# Mutating a minibinder against a Flavobacterium single-stranded DNA-binding protein

The target was a single-stranded DNA-binding protein from Flavobacterium, of a family that coats exposed DNA strands.

Target sequence: MEIIGRLTADSTVKTIGENRQVLNFSIAMNDSYKPKDGEKKEVTTYVDCSFWRDAKRAQWLKKGAMVQLTGRIGLNAYIDREGNAVARLTFHVNEINILVFAKKEGQPIAVREGMNFVPDVSELPTEDLPF

The site lay mostly on β-strands, including target residues Met1 to Ile4, Met29 to Thr45 and Ile73 to Leu89. The binder was a helical, 94-residue minibinder that faced it with helices 1 and 3.

Starting design: GGSSRDRRRIYSAVLQTMRQVVIQLLDQVDDPNSPEARMLRRMLRPVDAMLRRVDNADDSDESSYALDEGIERLKRRFTRMLSRIFSFLRYRRQ

Predicted structure:
């Protein structure tokens, strides 16, 4: 299965245990349409991606880069720190093809915490429910 | 994990997210009579039915177990549907 989208923020690398790294990023899959009598509508689908094969790819995965991904779509859900139940589309990435690189060097906008759908095992065992 | 109440809240969030995605994708389909539009609309009934089951369930372990199986089946159906729909949308971009 293939999806195409743009990174919403710079990718991050998380170390899990001693030897495992996961590369996390989110993409926006934008589409638009115009109702007959209405303003143009933007429809954006956000997908939280994880890539386990090569964390060094993070150096090229910056906000605004356009990527084509192969892998498997899923759905993850959890209770966030504010007590809200949240569900998100996820994508387990097998291959990454960068179609358009980001032009700006590492300009820090913000690191998107909580966009990672890989459990944070360092604090609580209940970060994910059985989804 | 968590309590049966938290499990039901998680299930509701999953189902509402599925529903929102289906509606968003339906808005992108040009032909309301296309196979893609029919596939998307067929997903809404079981999602809404499961939402009612989640809303009406008590907090017993038996009710939670029954919901787990229904939710997992619906998630698999939903992800299969997305795989077909995203492949179609990609084809139309050519």
């Amino acid at each position: 299965m293939e999806i195409i989208g743009r990174l919403t923020a710079d990718s991050t690398v998380k170390t899990i245990g001693e030897n495992r790294q996961v590369l996390n990023f989110s993409i926006a899959m934008n589409d638009s349409y115009k109702p007959k009598d209405g303003e143009k509508k933007e429809v954006t689908t956000y997908v939280d991606c994880s890539f386990w094969r090569d964390a060094k790819r993070a150096q090229w995965l910056k906000k605004g880069a356009m990527v084509q991904l192969t892998g498997r779509i899923g759905l993850n859900a959890y209770i966030d720190r504010e007590g809200n139940a949240v569900a998100r589309l996820t994508f387990h990435v097998n291959e990454i093809n960068i179609l358009v690189f980001a032009k700006k060097e590492g300009q820090p906008i913000a690191v998107r915490e909580g966009m990672n759908f890989v459990p944070d095992v360092s604090e609580l065992p209940t970060e994910d429910l059985p989804f | 994990g968590g309590s049966s109440r938290d499990r039901r809240r998680i299930y509701s969030a999953v189902l509402q997210t599925m529903r929102q995605v289906v509606i968003q994708l339906l808005d992108q389909v040009d032909d309301p009579n296309s196979p893609e539009a029919r596939m998307l609309r067929r997903m809404l009934r079981p999602v809404d039915a499961m939402l009612r089951r989640v809303d009406n369930a008590d907090d017993s372990d038996e009710s939670s177990y029954a919901l787990d199986e229904g939710i997992e089946r619906l998630k698999r159906r939903f992800t299969r549907m997305l795989s077909r729909i995203f492949s179609f949308l990609r084809y139309r971009r050519q």

All structures and outcomes here were computational predictions, evaluated at the interface and never measured. Each variant was made from, and compared with, the best design so far.

## 1. D68A and E72K

D68A and E72K, in helix 3, were together predicted to strengthen binding. Neither acidic residue had held a steady contact, whereas Ala68 packed against target Pro130 and Lys72 against target Phe131. Binder Lys75 also gained a hydrogen bond to the backbone of target Leu75. Removing negative charge near the target's acidic tail may have helped. Both mutations were carried forward.

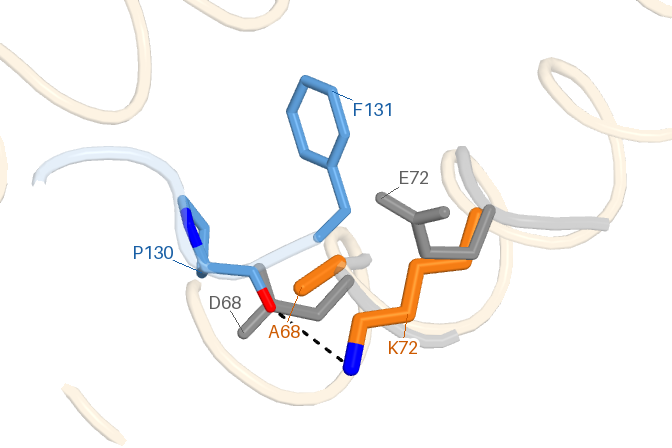
D68A and E72K beside target Pro130 and Phe131, with old side chains gray, new ones orange and target residues blue. Each close-up shows one of several predicted models, with close polar atoms joined by dashes; a bond that most other predictions lack is treated as absent in the text.

## 2. I10Y and V14T

With I10Y and V14T in helix 1, the model found binding far less likely. Binder Ile10 had rested on target Tyr78, Ile79 and Leu129, and Val14 on target Leu75 and Phe131. The variant could not be placed reliably, so crowding by tyrosine and the polarity of threonine remained only possible causes.

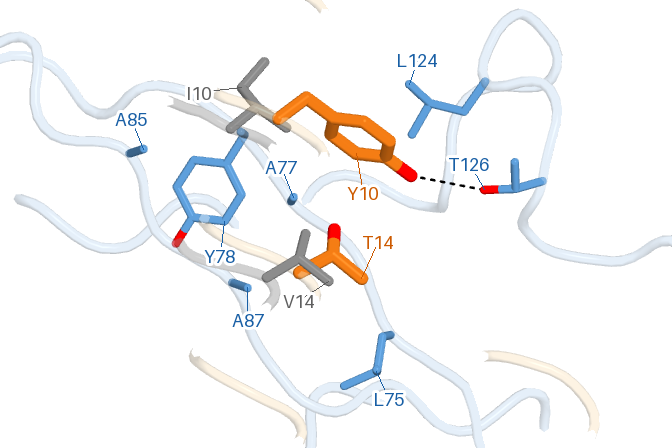
I10Y and V14T with target residues including Leu75, Ala77, Tyr78 and Ala85.

## 3. F78E

F78E, in helix 3, was disfavored by the calculation. The phenylalanine had lain against target Leu89, while glutamate only grazed target Leu75. The binder shifted, and its Arg9 lost a backbone hydrogen bond to target Gly83. A carboxylate probably suited these leucines poorly.

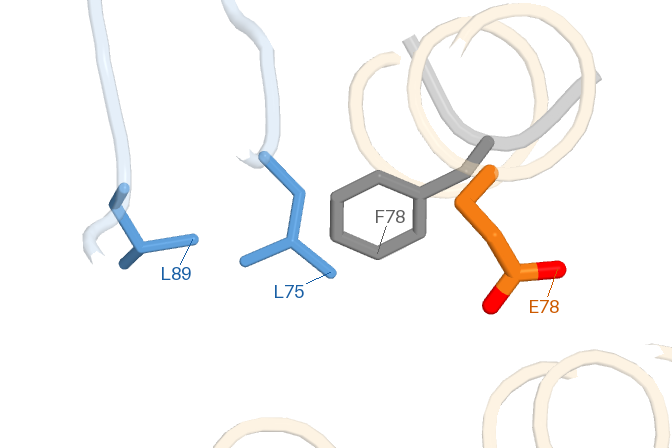
F78E with target Leu75 and Leu89.

## 4. S83Q and R90E

The helix 3 pair S83Q and R90E was predicted to bind much more weakly. Binder Gln83 touched target Met1 as serine had. Glu90, however, lost arginine's salt bridge to target Glu2 and most of its packing on target Ile4. Repulsion between the glutamates was plausible, though this variant could not separate the mutations.

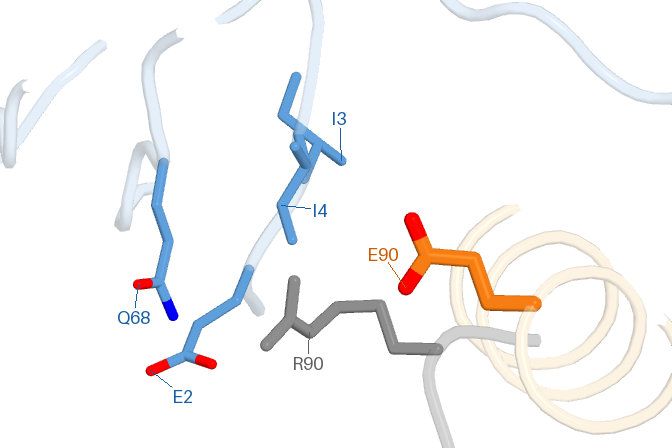
R90E with target Glu2, Ile3, Ile4 and Gln68.

## 5. K72N

K72N left predicted binding about the same and was not kept. The shorter asparagine gave up lysine's contact with target Phe131, suggesting that this contact was dispensable.

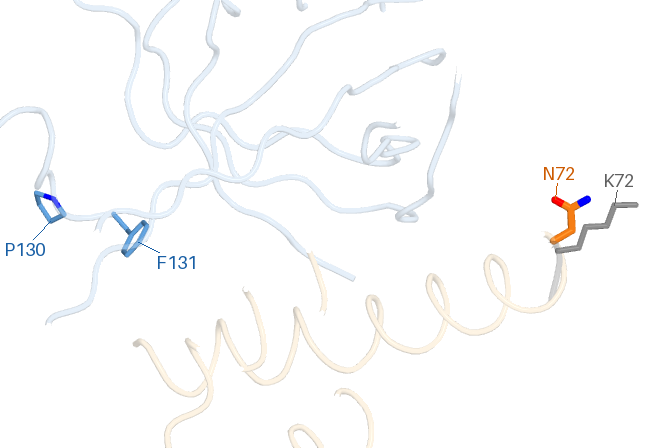
K72N with target Pro130 and Phe131.

## 6. R9K and T17V

R9K and T17V, in helix 1, were predicted to weaken binding. Binder Arg9 had donated a hydrogen bond to the backbone of target Gly83, which lysine merely brushed. Val17 kept threonine's contact with target Ala87 and added target Leu75. The lost bond seemed the likelier cost, although neither mutation was tested alone.

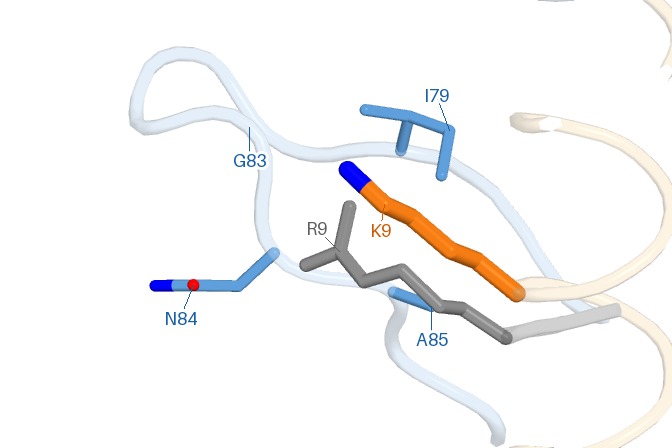
R9K with target Ile79, Gly83, Asn84 and Ala85.

## 7. F86L

The calculation disfavored F86L, in helix 3. Leucine met the same target residues as phenylalanine, Met1, Ile3 and Met29, so the contacts alone did not explain the result. A broad aromatic ring may have covered this nonpolar patch better.

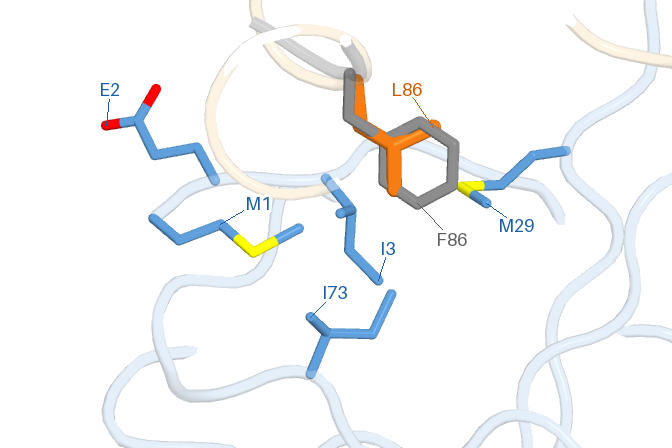
F86L with target Met1, Ile3, Met29 and Ile73.

## 8. I10L

I10L was predicted to bind more tightly. Leucine kept target Tyr78 and Ile79 and traded target Leu129 for Ala77 and Ala85, while binder Thr17 reached target Leu75. Branching farther from the backbone may have fitted these strands better, and leucine also suits helices better than isoleucine. This variant became the best design so far.

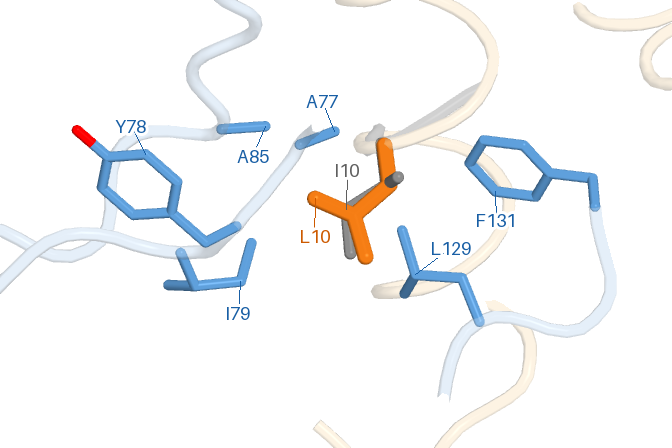
I10L with target Ala77, Tyr78, Ile79 and Ala85.

## 9. R7L

R7L, in helix 1, made no clear difference to the calculation and was set aside. Leucine settled on target Pro130, which arginine had hardly reached, but extra packing on the tail apparently counted for little.

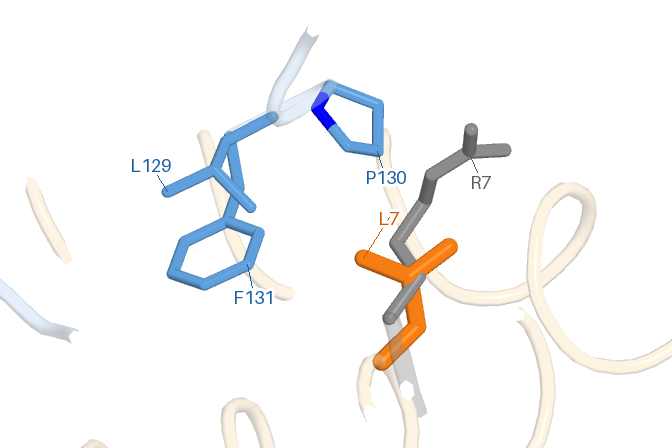
R7L with target Leu129, Pro130 and Phe131.

## 10. L10V and I71V

Combining L10V with I71V in helix 3 was predicted to weaken binding sharply. Binder Val10 retained target Ala77, Tyr78 and Ile79 but lost Ala85, and Val71 drew back from target Phe131. Binder Val21 and Phe78 also left target Leu89. Shortening both side chains may have loosened the fit.

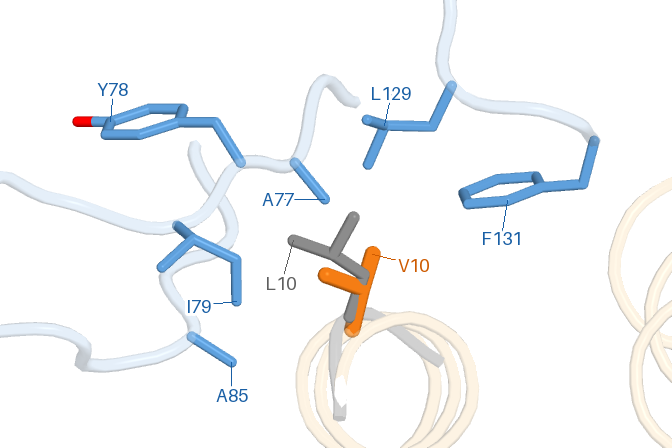
L10V with target Ala77, Tyr78, Ile79 and Ala85.

## 11. Q24L and D27A

Q24L and D27A, in helix 1, made binding less likely by the model. Binder Leu24 added target Asp31 and Tyr33 to glutamine's contact with Val43, and Ala27 met target Tyr33 where aspartate had only skimmed Val43. Elsewhere, binder Phe78 lost target Leu89 and binder Phe86 lost target Met29, perhaps outweighing the new packing.

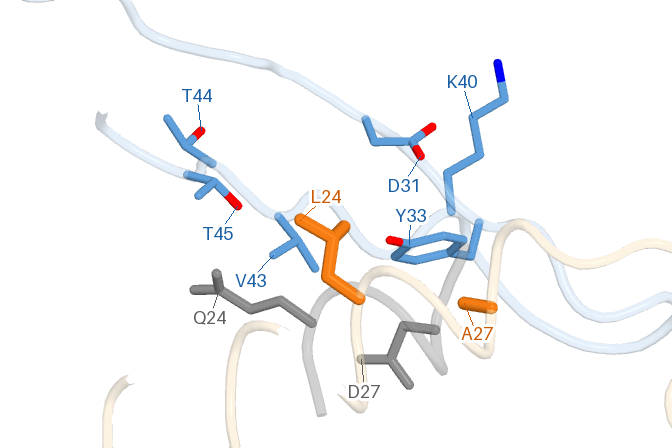
Q24L and D27A with target Asp31, Tyr33 and Val43.

## 12. G1E and K72L

The variant carrying G1E and K72L was predicted to bind more weakly. At the binder's N-terminal loop, glycine had grazed target Ile79, and glutamate found no lasting partner. Leu72 packed on target Leu129 and Phe131, more closely than lysine had. The contacts offered no clear explanation, though both changes made the binder more negative near an acidic tail.

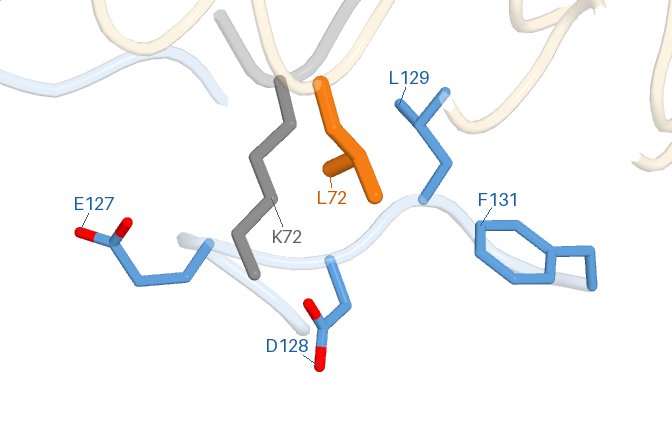
K72L with target Glu127, Asp128, Leu129 and Phe131.

## 13. Q24L

Q24L alone was also disfavored by the calculation. Glutamine had rested on target Val43, whereas leucine scarcely touched target Thr44, and binder Thr17 lost target Leu75. Since both leucine variants fared worse despite different contacts, this position seemed to prefer glutamine's polar end.

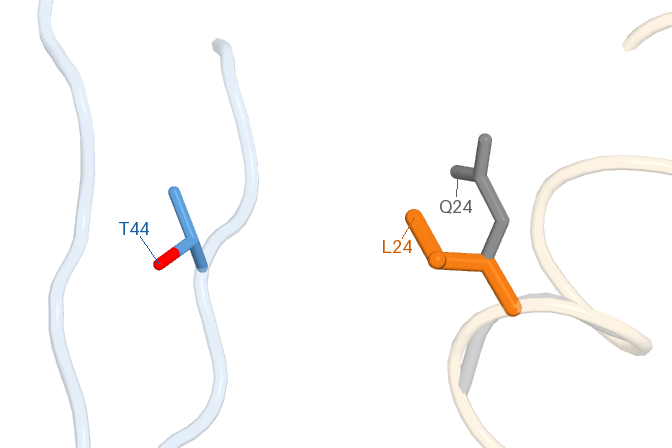
Q24L with target Thr44, the old binder laid onto the new pose.

## 14. A68F and T79S

A68F and T79S, in helix 3, were strongly disfavored by the calculation. Binder Phe68 lost alanine's contact with target Pro130. Ser79 stayed on target Ile73 and gained a hydrogen bond to its backbone. The binder shifted, however, and its Val14, Phe78 and Phe86 left target Leu75, Leu89 and Ile3, respectively. That lost packing probably outweighed the new bond.

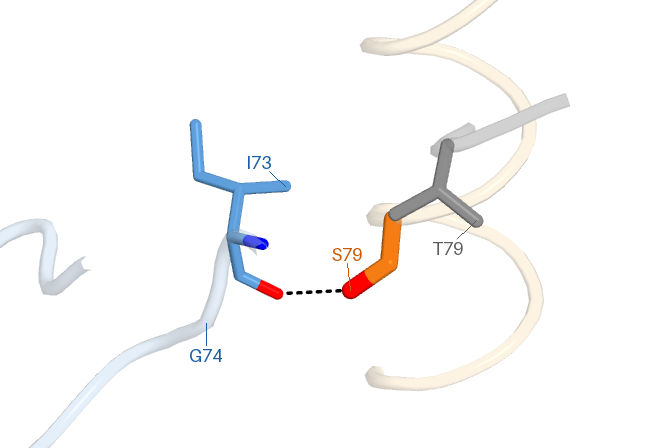
T79S with target Ile73 and Gly74.

## 15. R90S

Predicted binding was essentially unchanged by R90S, which was not kept. Serine barely reached target Glu2, so the salt bridge appeared dispensable. This suggested that any harm from R90E in variant 4 came from adding a negative charge more than from losing arginine.

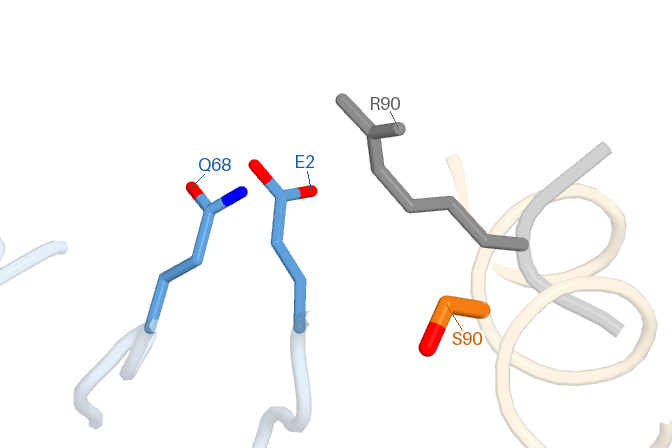
R90S with target Glu2 and Gln68.

## 16. S83E

The calculation was indifferent to S83E, and serine was retained. Glutamate lay against target Met1, as serine and glutamine had. Tolerance of a longer side chain here pointed further toward R90E as the problem in variant 4.

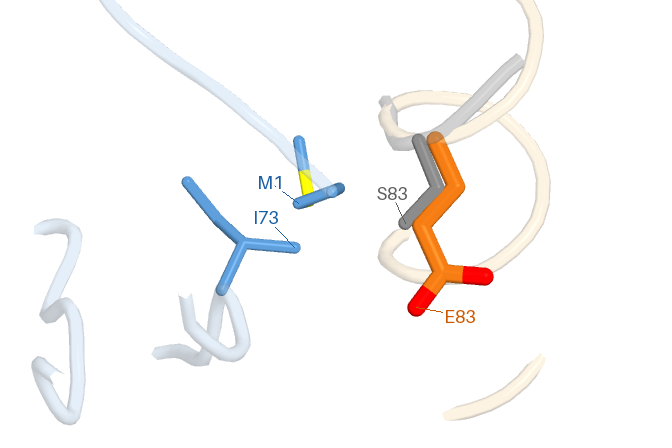
S83E with target Met1 and Ile73.

## 17. L10M and F86W

L10M and F86W together were predicted to bind much more tightly. Binder Met10 kept target Ala77, Tyr78 and Ile79 but lost Ala85. Trp86 kept target Met1 and Met29 and exchanged Ile3 for Thr45. Binder Gln24 and Asp27 gained hydrogen bonds to target Tyr33, although packing on target Leu89 was lost. The larger ring and flexible methionine may have reseated the helices, but neither could be credited alone. Both were carried forward.

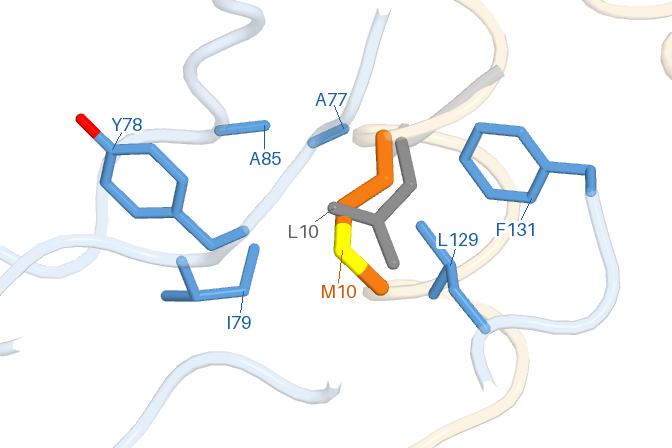
L10M with target Ala77, Tyr78, Ile79 and Ala85.

## 18. F78K

By the model, F78K was far less likely to bind. The phenylalanine had by now settled on target Leu75, and lysine made no stable contact. Binder Gln24 lost its bond to target Tyr33, and binder Leu82 left target Ile73. With either charge disfavored, this position appeared to need a hydrophobic side chain.

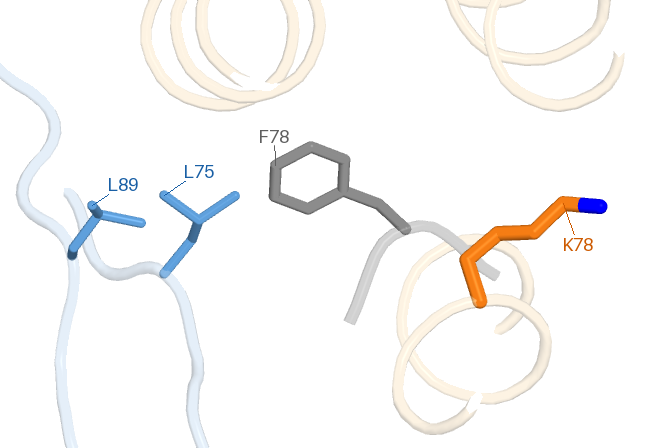
F78K with target Leu75 and Leu89.

## 19. I71V

I71V alone had no clear effect on predicted binding and was not kept. Valine lost isoleucine's contact with target Phe131. This implicated L10V in variant 10, although the surrounding design had since changed.

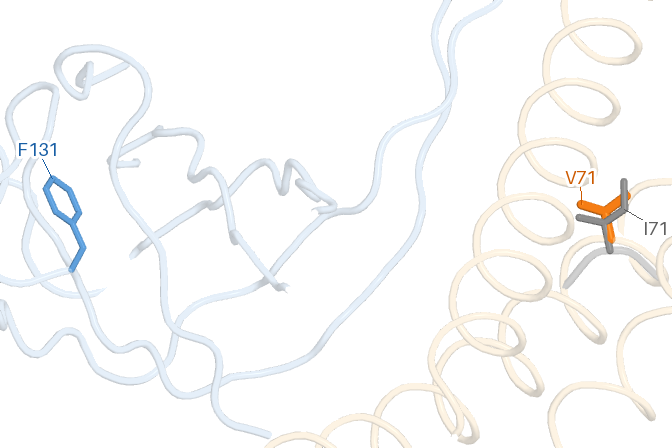
I71V with target Phe131.

## The final design and what the target favors

The best design overall was variant 17, which carried I10M, D68A, E72K and F86W relative to the start. It was predicted to bind much more tightly than the starting design, with a confidently modelled interface.

Final design: GGSSRDRRRMYSAVLQTMRQVVIQLLDQVDDPNSPEARMLRRMLRPVDAMLRRVDNADDSDESSYALAEGIKRLKRRFTRMLSRIWSFLRYRRQ

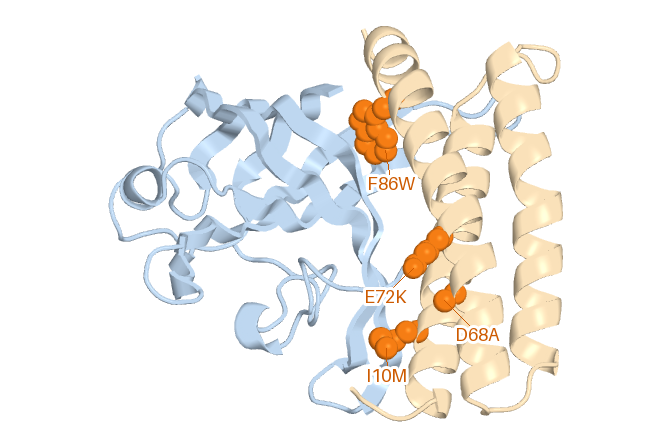
The whole final complex, with the target pale blue, the binder pale orange and side chains that differ from the start as orange spheres.

The predictions favored nonpolar coverage of the target's strands. Binder position 10, on target Ala77 to Ile79, did best with leucine or, alongside Trp86, methionine. Binder position 86 favored a large aromatic ring on target Met1 and Met29. Binder Phe78 joined Val14 and Met18 on target Leu75, while binder Thr79 and Leu82 covered target Ile73.

Around this core, the predictions favored keeping binder Arg9, bonded to the backbone of target Gly83, and Gln24, bonded with Asp27 to target Tyr33. Binder Lys75 supplied another backbone bond, to target Leu75. Replacing the acids at binder positions 68 and 72 was favored jointly, but individual contacts with the target's tail seemed to matter little.

The clearest things to avoid, by the model, were a charge at binder position 78 and leucine at 24 or 86. Valine or tyrosine at 10 and glutamate at 90 were also suspect, though each was tested only alongside another mutation.